# Design review: a nanobody against a VRR-NUC domain-containing protein

Target, a VRR-NUC domain-containing protein: MGMRGQYKNKRDLNEPEIFAELRAYGLSVYSMDRPADALVGFMGRSYLVEVKGLKGKLTTPQETFLEGWKGDFTILRTVEDAASFARAVRAGGPVKFVEHRGVIS

Starting nanobody, numbered sequentially rather than by an antibody scheme: QVQLQESGGGLVQAGGSLRLSCAASGRTRIIKIIGWFRQAPGKEREFVATINWSGGSTYYTDSVKGRFTISRDNAKNTVYLQMNSLKPDDTAVYYCAANLYYTPFGISEVDYAYWGQGTQVTVSS

In silico complex, binder last:
Amino acid sequence: MGMRGQYKNKRDLNEPEIFAELRAYGLSVYSMDRPADALVGFMGRSYLVEVKGLKGKLTTPQETFLEGWKGDFTILRTVEDAASFARAVRAGGPVKFVEHRGVIS
Amino acid sequence: QVQLQESGGGLVQAGGSLRLSCAASGRTRIIKIIGWFRQAPGKEREFVATINWSGGSTYYTDSVKGRFTISRDNAKNTVYLQMNSLKPDDTAVYYCAANLYYTPFGISEVDYAYWGQGTQVTVSS
């Protein structure tokens, strides 16, 4: 209640630039409150994206959500992060990245 | 909420072997991936290897492929880095770290929420 809008606004200021970069790569971006800042879509797949400042950390509620979550989840901190993420997504990243990370072995 | 403790570092001659351990405790159910990173004196910390916490899929940086093997003991919440054919260039502090999510982007230390304190590996010529 009293924590709303404190240091979050400073950390969320890069969100418009990050979302604009994702859209420039042809990805759909749907802004939402939870469980992450956006749902990002491309070629029949959806990705959860969270925007944080350079030193932003996962909150305890976010860690709790992630404990049960078996899908993708990505933190983007800079426009360069967004570009790298978009390139990976466009290159078929979830299948390649998931096998690389061992989600489906 | 997760604690990581590295062990197994030490001094070894070039061509030798060493096995590092990373013991995880606390809320280990939130771990998705364990990674090993290393930092040589005067250099930036660099990625070495990762393993999926729930499965056996692994990934290695090119300079260690074929020499290092990352593995996990399901019963002990412990990840190992077997380092063979060690070279003086492998001298570094080795850190294990925990990533709590899967991402399609490549390996970056900023994705890792929890870190161990590091263990020194020194490879003499």

All structures and binding effects described here are model predictions, not experimental measurements.

## 1. I30N

I30N is predicted to bind more weakly than the starting design, which remains the incumbent. In CDR1, I30 rests against target E67, whereas the asparagine mutant cannot be placed reliably. A nonpolar side chain probably suits the glutamate's carbon stem better than an amide does.

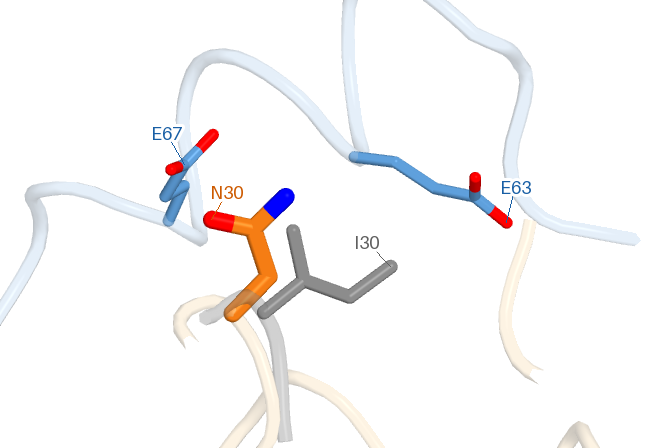
I30N overlaid on the incumbent's pose, with the old side chain gray, the new one orange, and target E63 and E67 blue. In every panel, a dashed line is a polar contact in that particular model; some don't hold up in repeat predictions, and the text doesn't count them.

## 2. Y102R

Y102R is predicted to impair binding and is dropped. Y102, in CDR3, makes a backbone-to-backbone hydrogen bond with target F73; with arginine, no dependable pose emerges. Arginine has the same backbone groups, so that bond alone does not explain the result.

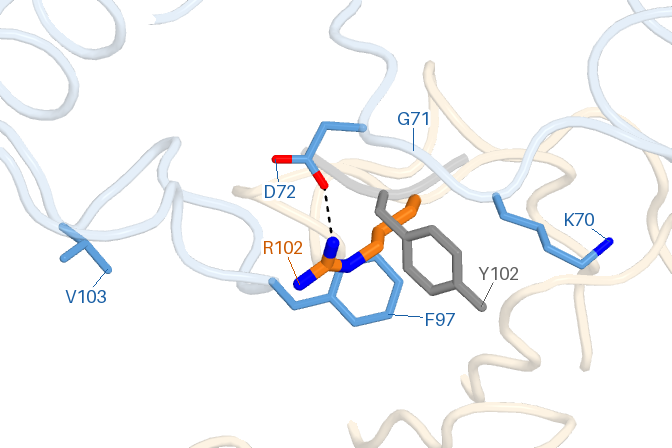
Y102R with target K70, G71, D72, F97 and V103.

## 3. I107D

By the model, I107D is less likely to bind than the incumbent. The CDR3 isoleucine lies against target R101. Aspartate could in principle pair with that arginine, yet the mutant has no clear binding mode, suggesting that nonpolar contact matters more here than an opposite charge.

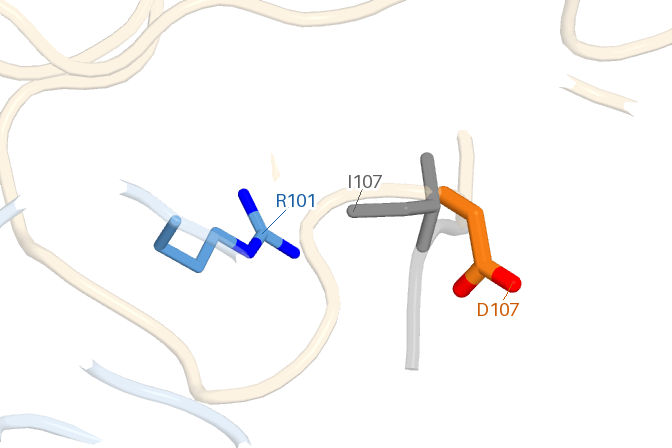
I107D overlaid on the incumbent's pose beside target R101.

## 4. I30K/N52W

I30K/N52W is predicted to destabilize the complex, and neither change is kept. In the incumbent, I30 touches target E67, while N52 in CDR2 has no consistent partner. The mutant's placement is uncertain, despite the chance of a lysine-glutamate pair. Losing isoleucine may again be costly, but the bulky tryptophan could also be responsible.

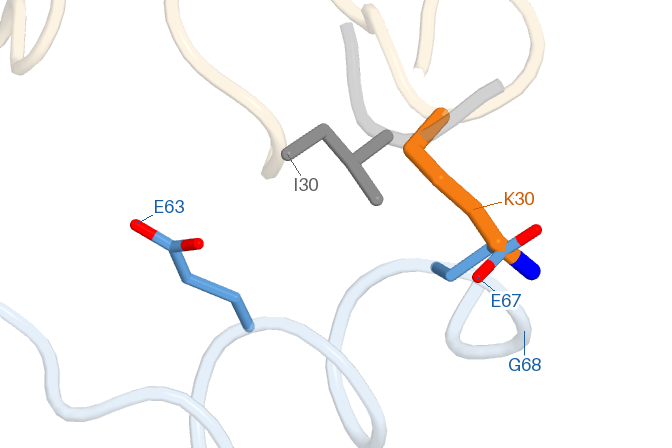
I30K overlaid on the incumbent's pose near target E63, E67 and G68.

## 5. T103S/S108G

T103S/S108G is predicted to bind more tightly and becomes the incumbent. Both changes lie in CDR3. Serine at 103 sheds a methyl group but keeps the hydrogen bond to target T74. S108 has no steady contact, and its replacement only grazes target G102. The pose shifts, and binder P104 leaves target Y47. Smaller side chains may let the loop settle more comfortably, though neither change can be credited alone.

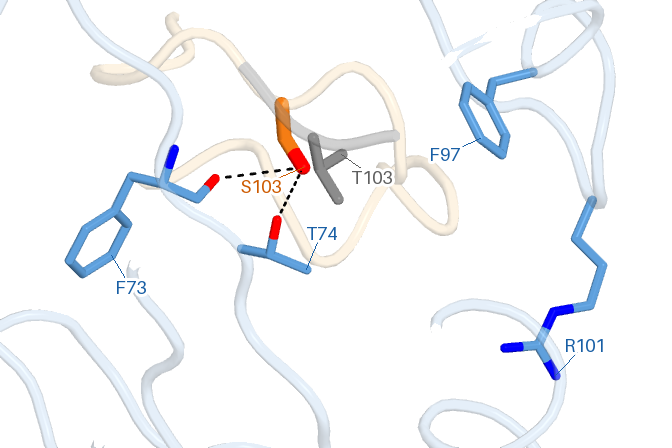
T103S with target F73, T74, F97 and R101.

## 6. R27T

R27T is predicted to bind far more weakly, so the arginine stays. From CDR1, R27 hydrogen-bonds to target T64 and forms a salt bridge with target E67. The threonine mutant yields no trustworthy pose, plausibly because it lacks both the reach and the charge for this pairing.

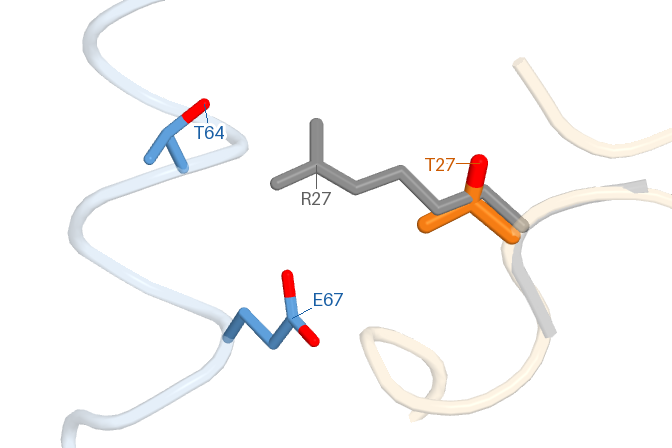
R27T overlaid on the incumbent's pose beside target T64 and E67.

## 7. L100F/Y112D

L100F/Y112D is predicted to impair binding severely and is set aside. In the incumbent's CDR3, L100 fits against target L58 and E63, and Y112 against target I104. The model cannot position the mutant with confidence. Phenylalanine may crowd the leucine's site, or aspartate may put a charge beside a hydrophobic partner; the two effects cannot be separated.

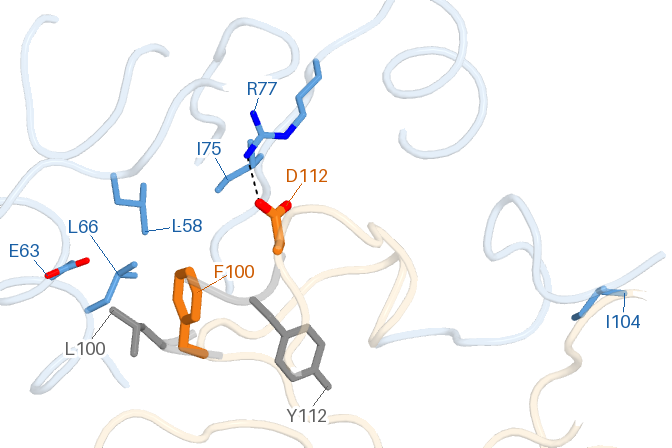
L100F/Y112D with target L58, E63, L66, I75, R77 and I104.

## 8. R27P

R27P is much less likely to bind, by the model, and the incumbent stands. The arginine's links to target T64 and E67 give way to an unresolved pose. Proline may distort CDR1, but since threonine fares similarly, loss of the long, positive side chain is the simpler inference.

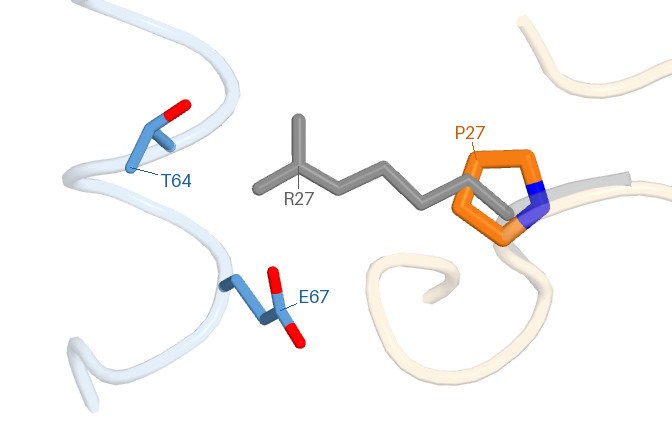
R27P overlaid on the incumbent's pose beside target T64 and E67.

## 9. N99L

N99L is predicted to stabilize the complex and joins T103S/S108G in the incumbent. At the start of CDR3, asparagine has no lasting target contact, and leucine merely brushes target V98. The pose shifts, however: framework F47 meets target H100, binder I107 gains a backbone hydrogen bond to that histidine, and binder D111 forms a salt bridge with target R77. Binder I30 loses a contact with target E63. The benefit is probably indirect, arising from how leucine seats the loop.

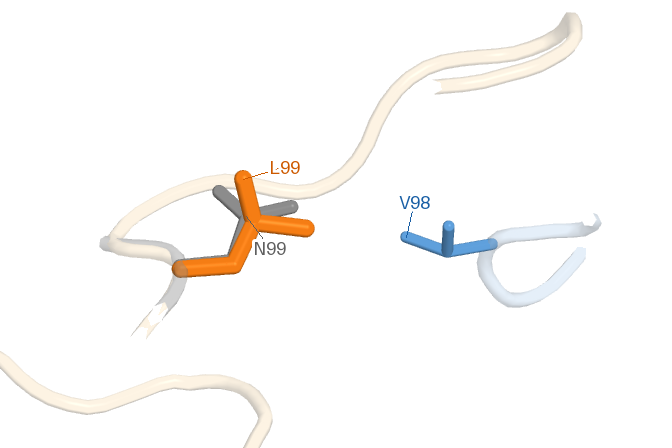
N99L with target V98.

## 10. P104H/Y112H

P104H/Y112H is predicted to destabilize the complex greatly and is discarded. In CDR3, P104 sits against target D72, while histidine there only skims target G93 through K96. Y112 both touches and hydrogen-bonds to target H100; H112 instead lies against target K57, L58 and I75, with hydrogen bonds to the target's L58 backbone and R77.

In the shifted pose, binder F47 and I107 lose their links to target H100, and binder Y102 leaves target F97. The new contacts apparently do not repay the losses along this stretch.

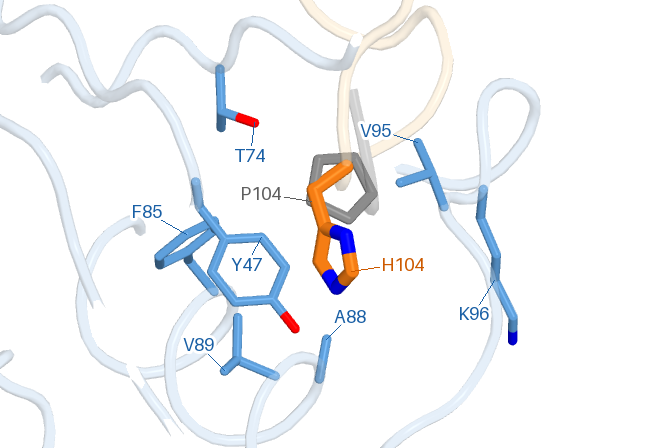
P104H with target Y47, T74, F85, V89, V95 and K96.

## 11. E109N

E109N leaves predicted binding about the same and is not adopted. This CDR3 glutamate makes only glancing contact with target H100 and I104, and asparagine is similarly peripheral at target V103. Binder I107 loses its backbone hydrogen bond to target H100, which suggests that neither that bond nor the charge at 109 is essential.

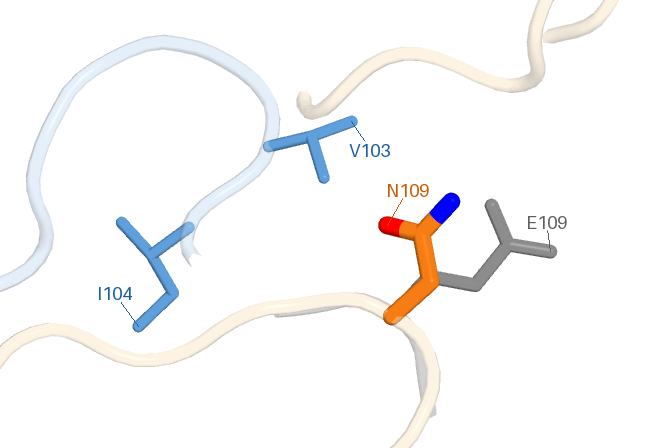
E109N with target V103 and I104.

## 12. R29Y/E109W

The model rates R29Y/E109W far less likely to bind, so the incumbent holds. R29 in CDR1 lies along target E67 and forms a salt bridge with it, while E109 just reaches target H100 and I104. The mutant finds no convincing pose. The lost salt bridge is a likely cause, but tolerance of asparagine at 109 does not show that tryptophan fits.

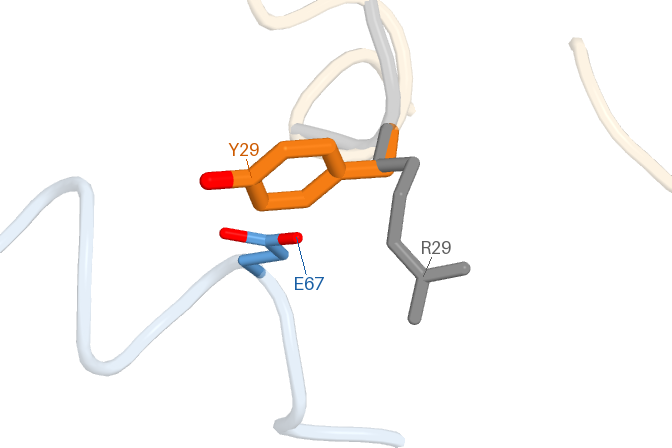
R29Y overlaid on the incumbent's pose beside target E67.

## 13. G108E/D111Q

G108E/D111Q is predicted to bind more weakly and is not carried forward. In CDR3, G108 lightly contacts target H100, R101 and I104, whereas glutamate finds no regular partner. D111 forms salt bridges with target R77 and R101; neutral glutamine instead leans on target I75 and hydrogen-bonds to its backbone.

As the pose moves, binder Y102 gains target K70, but binder F47 and I107 lose their contacts with target H100, and binder V110 leaves target R77. Removing the charge pairs may explain the decline, as may losing glycine's flexibility.

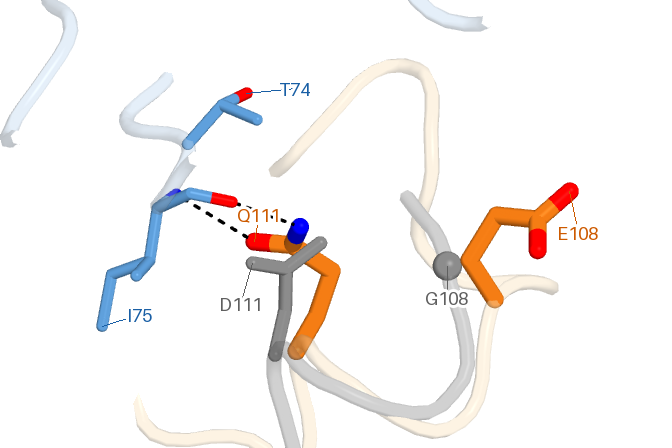
G108E/D111Q near target T74 and I75, with the old binder overlaid on the new pose.

## 14. P104I/G106N

P104I/G106N is predicted to improve binding, and both CDR3 changes enter the incumbent. Position 104 exchanges proline's contact with target D72 for isoleucine's with target Y47, F85 and V95. G106 scarcely reaches target E99 and R101, while asparagine settles against that arginine. A branched aliphatic side chain plausibly suits the hydrophobic cluster better than compact proline or polar histidine, although its contribution is not isolated from that of N106.

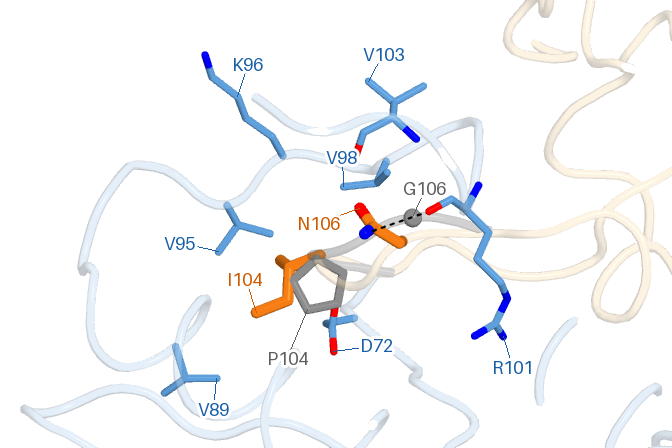
P104I/G106N with target D72, V89, V95, K96, V98 and R101.

## 15. S103Y/Y112I

S103Y/Y112I is predicted to bind much more weakly and is rejected. The incumbent's S103 hydrogen-bonds to target T74 and pairs backbones with target V98, and Y112 hydrogen-bonds to the backbone of target E99. No reliable arrangement is found for the mutant. Tyrosine may be too large between the two target segments, and isoleucine at 112 has no side-chain group for hydrogen bonding; either could matter.

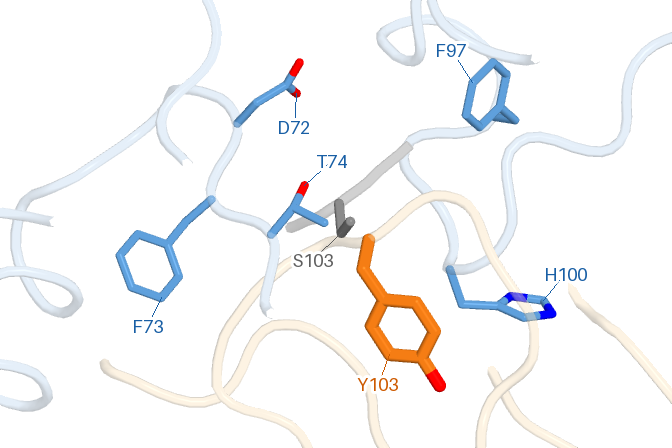
S103Y with target D72, F73, T74, F97 and H100.

## 16. F105V/Y114V

F105V/Y114V is predicted to bind about as well as the incumbent, which is retained. In CDR3, F105 covers target T74, L76, D81, S84 and F85, while valine keeps only S84 and F85. Y114 touches and hydrogen-bonds to target E63, and valine there has no persistent contact. Meanwhile, binder I30 gains target E63, and binder I104 gains contact with target D72 and a backbone hydrogen bond to target T74. These additions may offset the losses.

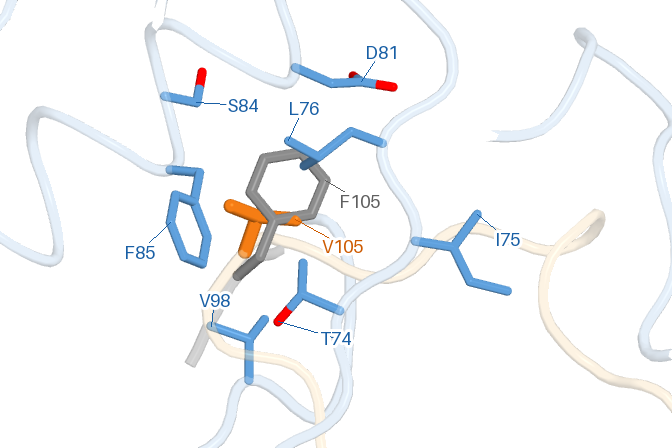
F105V with target T74, I75, L76, D81, S84, F85 and V98.

## The resulting design and what the target wants

The best design carries N99L/T103S/P104I/G106N/S108G. It is predicted to bind far more tightly than the start, with moderate confidence in the modelled interface.

Final sequence: QVQLQESGGGLVQAGGSLRLSCAASGRTRIIKIIGWFRQAPGKEREFVATINWSGGSTYYTDSVKGRFTISRDNAKNTVYLQMNSLKPDDTAVYYCAALLYYSIFNIGEVDYAYWGQGTQVTVSS

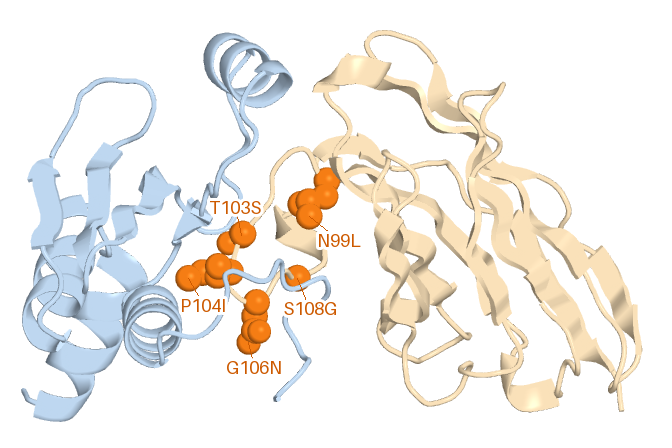
The whole final complex, with the target pale blue, the binder pale orange, and side chains that differ from the start as orange spheres.

The predictions favor an interface carried by CDR3 and supported by a basic CDR1. Binder R27 and R29 supply long, positive side chains for target E67, with nonpolar I30 alongside. In CDR3, hydrophobic L100 and aromatic Y101 together cover target L58, L66, F73 and I75, while binder Y102 and a small hydroxyl residue at 103 pair backbones with target F73 and V98.

Elsewhere in that loop, the favored pattern is leucine at 99, aliphatic residues at 104 and 107, asparagine at 106, glycine at 108, an acid at 111 facing target R77, and tyrosine at 112. Apart from 99 and 107, these preferences rest on paired changes and are less certain. Binder 109 tolerates asparagine, and 105 and 114 together tolerate valine.

The predictions argue most clearly against removing binder R27, and also against polar replacements for I30 or I107 and arginine at 102. Added bulk at binder 100 or 103 and replacement of R29 or Y112 also warrant caution, since every paired mutant containing such a change is predicted to bind far more weakly.